# Designing a nanobody against a PPC domain-containing protein

The target was a PPC domain-containing protein from Bacillota, possibly just one domain of it.

Target sequence: MKCKKFGGTLVLRVDRGEELIQSIQNACERENVKFGSITGLGAVDHAVVGLYRVAEHRYYSNTFDGEMELTSLVGSVTEMSGRTYLHLHANFATADGQVVGGHLNEAVVSGTGEIFIQIIGGGLGRRADAVTGLNLFDL

Starting nanobody, numbered sequentially rather than by an antibody scheme: QVQLVESGGGLVQAGGSLRLSCAASGFTFSLQHMAWYRQAPGKEREWVAAISPDGSKTKYADSVKGRFTISRDNAKNTVYLQMNSLKPEDTAVYYCYVYDGEPYWGQGTQVTVSA

Structure prediction before any mutation:
Amino acid sequence: MKCKKFGGTLVLRVDRGEELIQSIQNACERENVKFGSITGLGAVDHAVVGLYRVAEHRYYSNTFDGEMELTSLVGSVTEMSGRTYLHLHANFATADGQVVGGHLNEAVVSGTGEIFIQIIGGGLGRRADAVTGLNLFDL
Amino acid sequence: QVQLVESGGGLVQAGGSLRLSCAASGFTFSLQHMAWYRQAPGKEREWVAAISPDGSKTKYADSVKGRFTISRDNAKNTVYLQMNSLKPEDTAVYYCYVYDGEPYWGQGTQVTVSA
């Protein structure tokens, strides 16, 4: 993965065979990004997405393999327990024109990934919430 | 509490084999995708292999395809990485990975491949 800072924006090129979340994590740690918003697009051949059922406090994941267009990646970078905390959702278009998506667990680039991280000044943490079982923005 | 414990690392000569194991607890193992990552000295952590919850789908990094095999035993809550035809460039700490509401990592197991 290659990254470069342009003003308040970190720009990533994620290369074929590289995993999106680990690439974003590495870039944020390398550049010491503590707070920001994330957008992106690209092409992948492996994707794992999930759905959190709040009443059950439980994740359900689905695996999709084969050539897919990453049509949208959105998310945030924050801190939790002194570490980079990523929260990403994505949509993937399949060869037959279906769209699959959800909470992003893993995706492997087959073409390229184009990722933009808008760095926000200050910092934002996470707070574990017993009612939802989620790590909420600590606002 | 999610826990991942890797084992089976060690020192091996090039061309040799190792089998890594990852014992999992604290989540519904049979419902979750599992993966192996590795981190070589002075490098960033990289994806190696992945396996679907029922074991029916596997995916490999190009650098290990044909040499490594990921598998799982849902009765034992364990994921495996069989590593054959090992090369010096496979030298790394190997990490087991699961996403269950957030990412969880094991502490890793060292694999060292000598020339």

All structures and binding outcomes here were predicted by computer, not measured.

## Design 1: His33→Phe and Gly101→Ile

I'd call His33→Phe with Gly101→Ile a heavy loser for predicted binding, so the starting design stayed. In the binder's CDR1, His33 had rested against target Val48 and Glu106 and hydrogen-bonded to the latter. Gly101, in CDR3, had only grazed target Tyr59 and Tyr85. Phenylalanine cannot make that hydrogen bond, and isoleucine needs far more room than glycine. Either could have mattered, but the variant could not be placed reliably on the target.

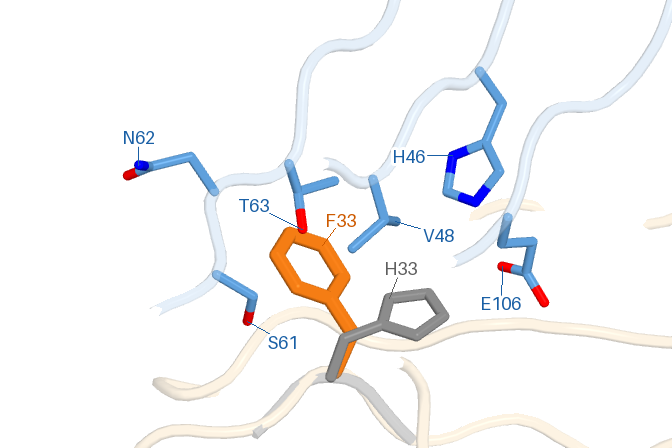
Binder His33→Phe laid onto the earlier pose, with the old side chain gray, the new one orange, and target residues including Val48, Thr63 and Glu106 blue. Only one of the repeated predictions is pictured each time, with dashes for its possible hydrogen bonds; only those that persist from model to model count as bonds in the text.

## Design 2: Lys57→Tyr and Tyr99→His

With Lys57→Tyr and Tyr99→His, the predicted association improved, and both changes were carried forward. In CDR2, Lys57 had lain against target Thr63 and bonded to its backbone, whereas Tyr57 leaned on target Asp65. In CDR3, His99 kept the tyrosine's packing with target Tyr59 and Asn105 and its hydrogen bond to target His103. It stopped packing against His103 but added a bond to Asn105. Binder Trp47 also lost its packing with target Glu106. The smaller polar ring may have suited Asn105, though this design did not separate the changes.

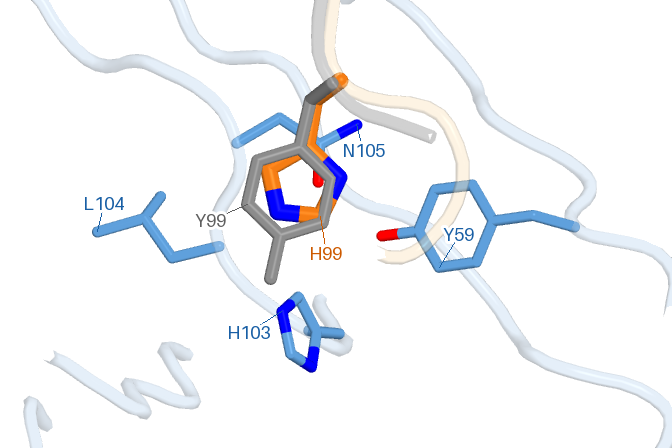
Binder Tyr99→His beside target Tyr59, His103, Leu104 and Asn105.

## Design 3: His33→Leu, Ala35→Lys and Tyr57→Thr

The outcome of His33→Leu, Ala35→Lys and Tyr57→Thr was a large loss of predicted binding, and none was kept. Binder His33 had touched target Val48 and hydrogen-bonded to Thr63 and Glu106. Nearby in CDR1, Ala35 had just reached Glu106, while binder Tyr57 had met target Asp65. No dependable complex emerged. Lost hydrogen bonds, crowding by the long lysine and removal of the tyrosine ring were all possible causes.

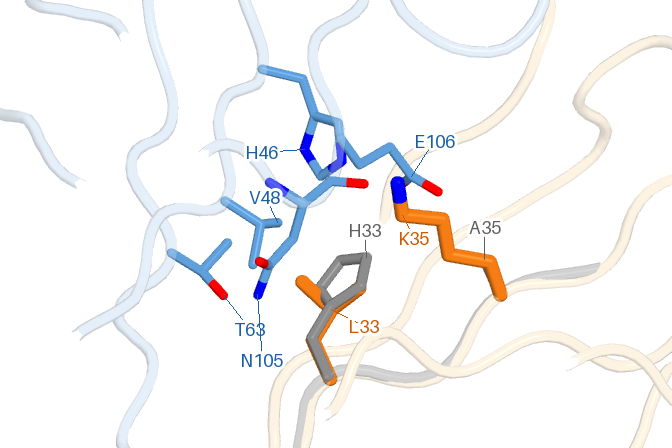
Binder His33→Leu and Ala35→Lys laid onto the earlier pose, near target Val48, Thr63 and Glu106.

## Design 4: Leu31→Phe and Glu102→Phe

Weaker binding was computed for Leu31→Phe with Glu102→Phe, and both were dropped. In CDR1, Phe31 settled against target Arg58, which leucine had only brushed, and binder Trp47 regained its packing with target Glu106. In CDR3, Phe102 still lay against target Tyr85 but lacked the glutamate's hydrogen bonds to Tyr85 and Asn135. The added nonpolar contact perhaps failed to repay those bonds.

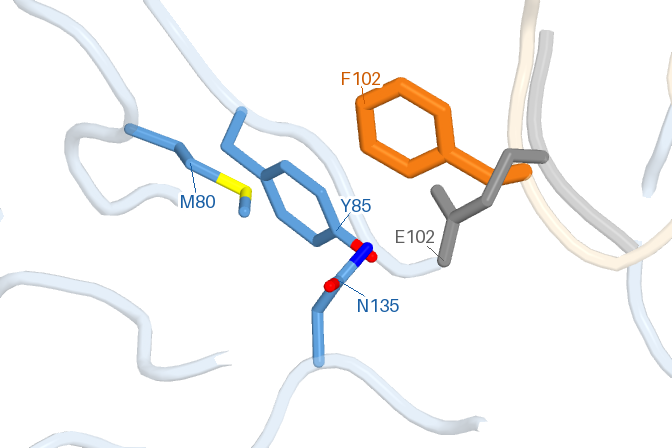
Binder Glu102→Phe beside target Met80, Tyr85 and Asn135.

## Design 5: His33→Val, Ser52→Tyr and Tyr97→Leu

For His33→Val, Ser52→Tyr and Tyr97→Leu, the predicted binding verdict was strongly unfavorable, and the set was discarded. The binder's placement became too uncertain to read new contacts. Valine could not reproduce the His33 bonds to target Thr63 and Glu106, nor leucine the bond from CDR3 Tyr97 to the backbone of target Asn105. Tyrosine also added bulk in CDR2, where Ser52 had skimmed target Thr63.

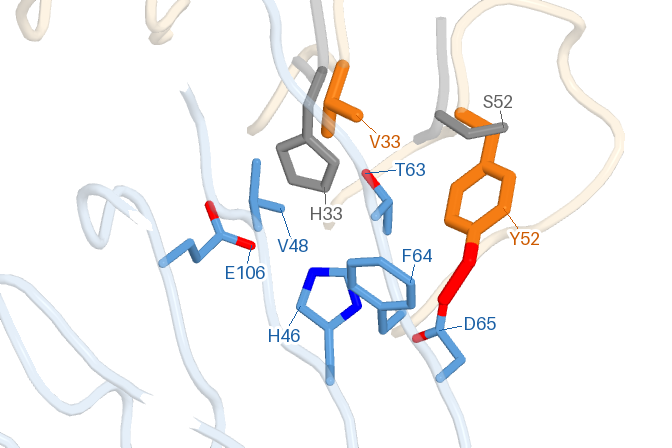
Binder His33→Val and Ser52→Tyr near target Val48, Thr63, Asp65 and Glu106.

## Design 6: His99→Tyr and Glu102→Trp

With His99→Tyr and Glu102→Trp in place, the binder was predicted to fall far short of the best design so far. Tyr99 lay against target Tyr59 and Asn105 without the histidine's bonds to His103 and Asn105. Trp102 spread over target Met80, Tyr85 and Asn135 but lost the glutamate's bonds. Binder Leu31 gained packing with target Arg58 and Tyr60, as did binder Trp47 with target Glu106. Broader packing again seemed a poor substitute for polar contacts, and neither change was kept.

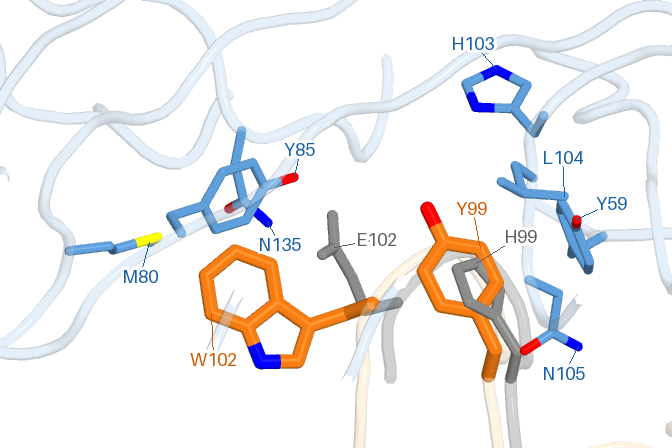
Binder His99→Tyr and Glu102→Trp among target Tyr59, Met80, Tyr85, His103, Asn105 and Asn135.

## Design 7: His33→Phe and His99→Tyr

I'd call His33→Phe with His99→Tyr a loser by a wide margin in modelled binding, and it was set aside. Larger rings replaced histidines that had hydrogen-bonded to the target, His33 to Thr63 and Glu106, and His99 to His103 and Asn105. Disrupting those bonds was a plausible cause, but there was no trustworthy complex to check.

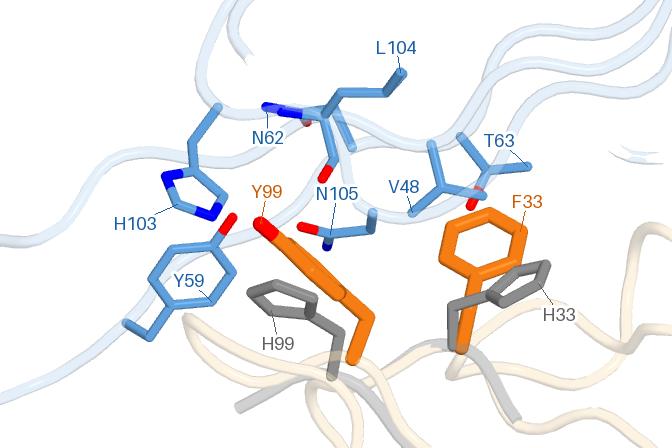
Binder His33→Phe and His99→Tyr laid onto the earlier pose, near target Val48, Thr63, His103 and Asn105.

## Design 8: His33→Asn and His99→Tyr

With His33→Asn and His99→Tyr, the modelled association deteriorated sharply, so both histidines stayed. Asn33 preserved the contact with target Val48 and the bond to Thr63, and added a backbone hydrogen bond with Ser61, but no longer bonded to Glu106. Tyr99 bonded to target His103 but not Asn105. Elsewhere, binder Glu102 lost its bond to target Tyr85, while binder Leu31 and Glu44 gained contacts. A polar residue at position 33 was not enough in this pairing, possibly because the bonds to Asn105 and Glu106 were missing.

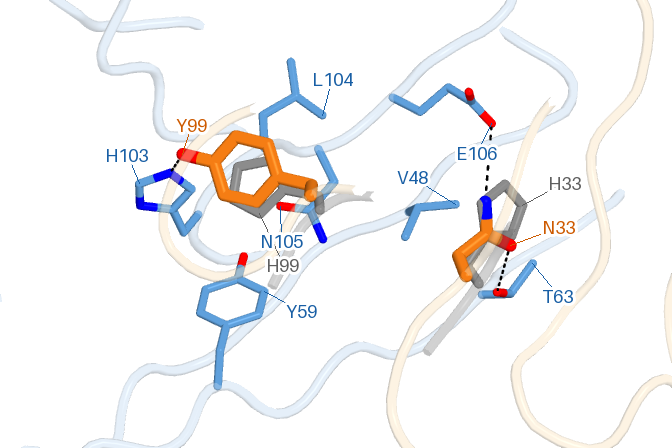
Binder His33→Asn and His99→Tyr near target Val48, Thr63, His103, Asn105 and Glu106.

## Design 9: Ser30→Gly

The outcome of Ser30→Gly was no real change in predicted binding, and serine was retained. Neither residue at this CDR1 position made lasting contact with the target, so removing the hydroxyl probably cost the interface little.

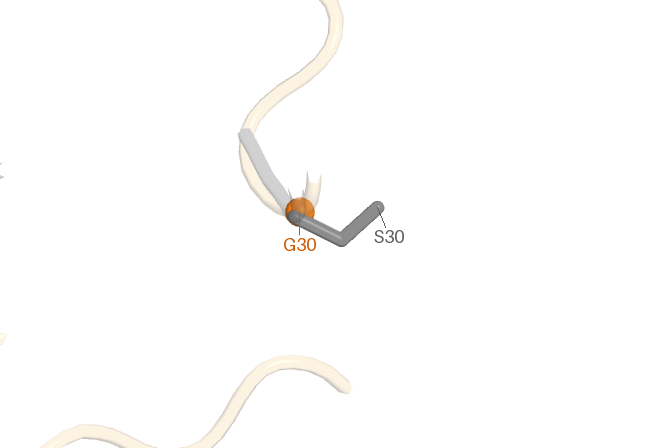
Binder Ser30→Gly, with no target residue near enough to draw.

## Design 10: Tyr97→Lys

Tighter binding was computed for Tyr97→Lys, making this the best design so far. Lysine kept the tyrosine's hydrogen bond to the backbone of target Asn105 and added a salt bridge with neighboring Glu106. A flexible, positively charged side chain seemed well suited to this acidic spot on the strand. Other contacts shifted too: binder Arg45 gained a backbone hydrogen bond with target Asn26, while binder His99 lost its packing with target Tyr59 and its bond to His103.

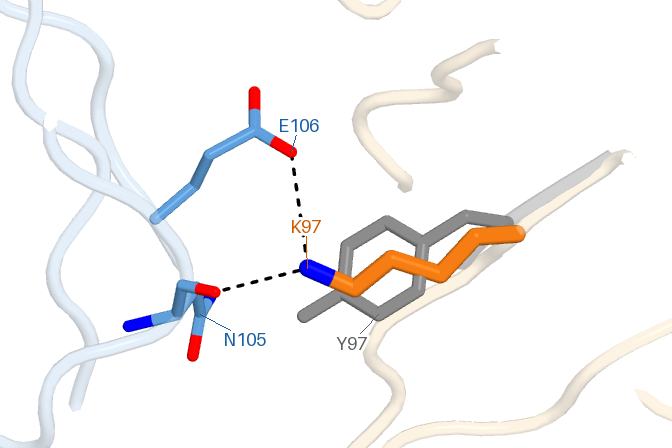
Binder Tyr97→Lys beside target Asn105 and Glu106.

## Design 11: Tyr57→Arg

For Tyr57→Arg, the predicted binding verdict was neutral, and tyrosine stayed. In the best design so far, Tyr57 lay across target His46, Thr63 and Asp65, hydrogen-bonding to His46 and Asp65. Arginine instead rested on Thr63, bonded to its backbone and formed a salt bridge with Asp65. Meanwhile, the bridge from binder Lys97 to target Glu106 disappeared. The gains and losses may have cancelled.

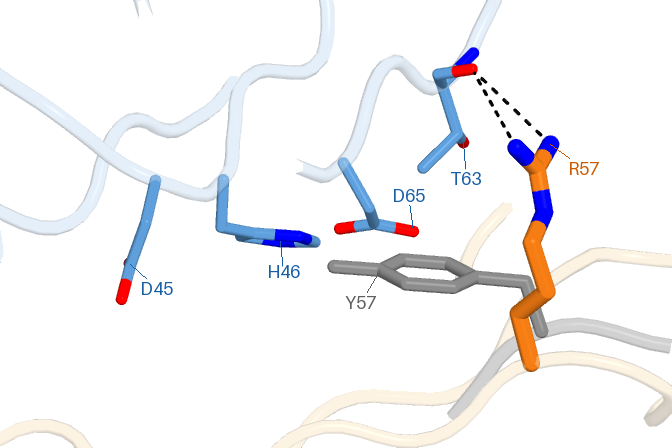
Binder Tyr57→Arg beside target Asp45, His46, Thr63 and Asp65.

## Design 12: Lys59→Asn and Gly101→Leu

With Lys59→Asn and Gly101→Leu in place, the binder was predicted to badly underperform the best design so far, and both were dropped. In CDR2, Lys59 had touched target His46 and formed a salt bridge with Asp45, which neutral asparagine cannot do. Leucine added bulk where Gly101 had skirted target Tyr59 and His103. Without a reliable bound arrangement, lost charge and crowding both remained conjectures.

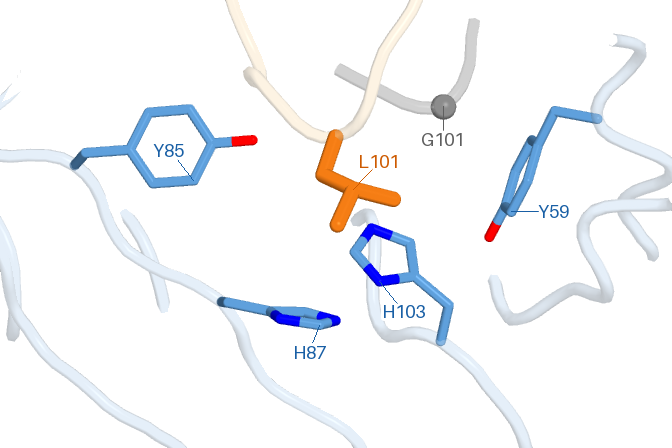
Binder Gly101→Leu near target Tyr59, Tyr85, His87 and His103.

## Design 13: Ser52→Leu

I'd call Ser52→Leu a loser for predicted binding, and it was not kept. Ser52 had no persistent target contact, whereas leucine pressed against target Thr63. That added contact did not explain the decline, although a larger nonpolar group may have fitted poorly beside the polar threonine.

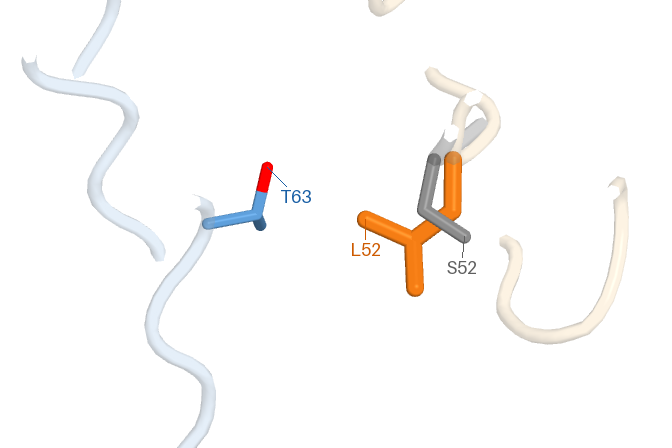
Binder Ser52→Leu beside target Thr63.

## Design 14: His99→Asn

With His99→Asn, the modelled association seemed to hold, and histidine remained. Asparagine packed against target Asn105 and hydrogen-bonded to it just as histidine had, suggesting that a compact polar group sufficed. Binder Lys97 again lost its salt bridge with target Glu106 at no clear cost, so that bridge alone may not explain the lysine's benefit.

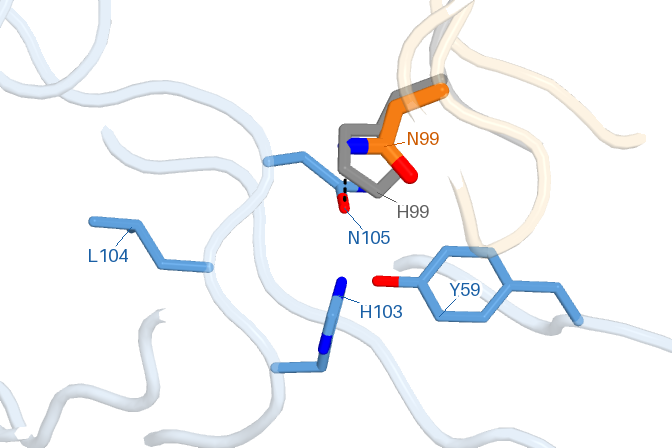
Binder His99→Asn beside target Tyr59, His103, Leu104 and Asn105.

## Design 15: Thr28→Asp, Leu31→Ile and Gln32→Phe

The outcome of Thr28→Asp, Leu31→Ile and Gln32→Phe was a gain in predicted binding, and all these CDR1 changes were carried forward. Asp28 formed a salt bridge with target Arg58, where threonine had lacked a stable partner. Phe32 packed against target Tyr59, which glutamine had only brushed, while Ile31 remained as peripheral as leucine. In the framework, binder Asp62 regained a salt bridge with target Arg16. Charge pairing and aromatic packing were both plausible contributors, but neither was tested alone.

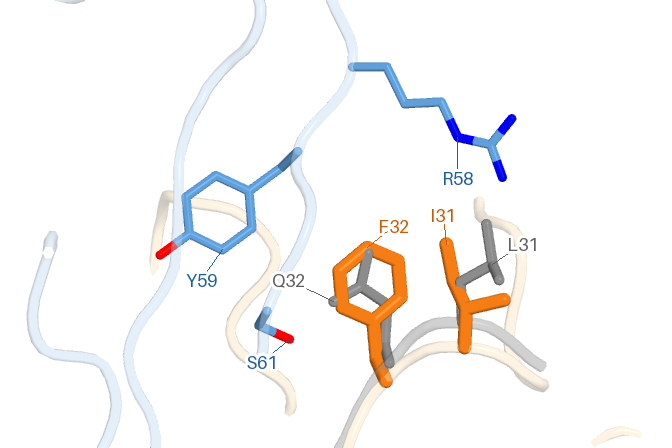
Binder Gln32→Phe and Leu31→Ile beside target Arg58, Tyr59 and Ser61.

## Design 16: His99→Tyr

Weaker binding was computed for His99→Tyr on its own, so histidine stayed. Tyrosine packed against target His103 and Asn105 and bonded to His103 and the Leu104 backbone, but gave up the Asn105 bond. Binder His33 gained contacts along target Ser61 to Thr63, while binder Arg45, Tyr57 and Glu102 lost bonds to target Asn26, Asp65 and Tyr85, respectively. The larger ring may have shifted the binder's seating, which suggested that His99 had contributed to the gain in design 2.

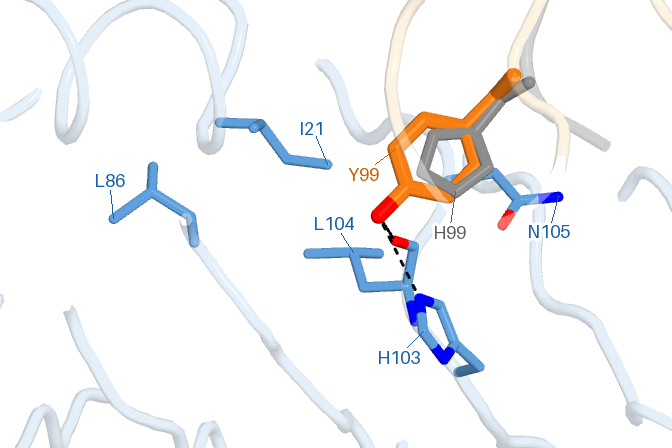
Binder His99→Tyr with target residues including His103, Leu104 and Asn105.

## Design 17: Gly101→Asp

For Gly101→Asp, the predicted binding verdict was strongly unfavorable, and glycine was retained. Gly101 had made a backbone hydrogen bond with target His103, whereas aspartate only grazed target Tyr85, His103 and Asn135. Binder Lys97 lost its bridge to target Glu106 and binder Glu102 its packing with target Tyr85, though binder His33 gained a bond to target Thr63. Together with the isoleucine and leucine designs, this suggested that the loop needed glycine's small size or flexibility.

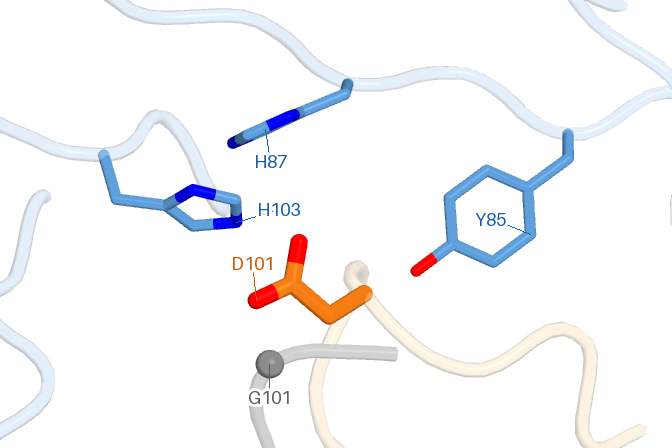
Binder Gly101→Asp near target Tyr85, His87 and His103, with the old binder laid onto the new pose.

## The resulting design

Design 15 was the best overall, with a confidently modelled interface and far better predicted binding than the start. It carried Thr28→Asp, Leu31→Ile, Gln32→Phe, Lys57→Tyr, Tyr97→Lys and Tyr99→His.

Final sequence: QVQLVESGGGLVQAGGSLRLSCAASGFDFSIFHMAWYRQAPGKEREWVAAISPDGSYTKYADSVKGRFTISRDNAKNTVYLQMNSLKPEDTAVYYCKVHDGEPYWGQGTQVTVSA

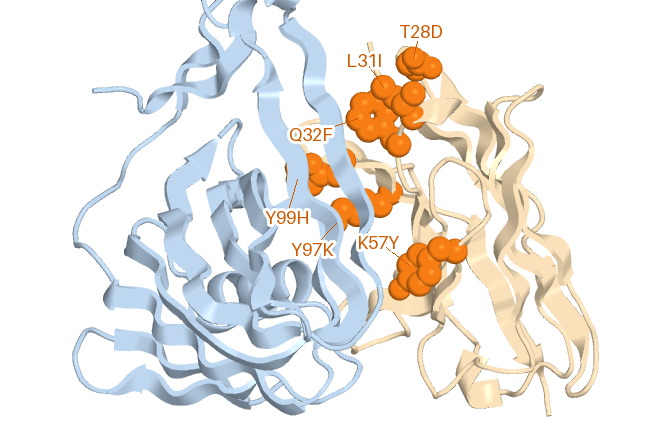
The whole final complex, with the target pale blue, the binder pale orange and side chains that differ from the start as orange spheres.

## What this target wants from a binder

The predictions favored a largely polar CDR3 along the target strand from His103 to Glu106. That meant lysine at binder position 97 facing target Asn105 and Glu106, compact histidine or asparagine at 99 bonding to Asn105, and glycine at 101 beside target His103. Glutamate at 102, bonding to target Tyr85 and Asn135, and histidine at 33, against target Val48 and Glu106, also looked worth keeping, although neither was changed alone.

Around that center, the favored design paired binder Asp28 with target Arg58, binder Phe32 with target Tyr59, and binder Lys59 with target Asp45. Tyrosine and arginine served about equally at binder position 57, near target Asp65. The binder's framework residues Tyr37, Glu44, Arg45, Trp47 and Asp62 also carried the interface but were never varied.

The predictions argued against replacing binder Gly101, putting tyrosine at 99 or adding bulk at 52. Less directly, they disfavored replacing His33 or trading the hydrogen bonds of Glu102 for aromatic packing.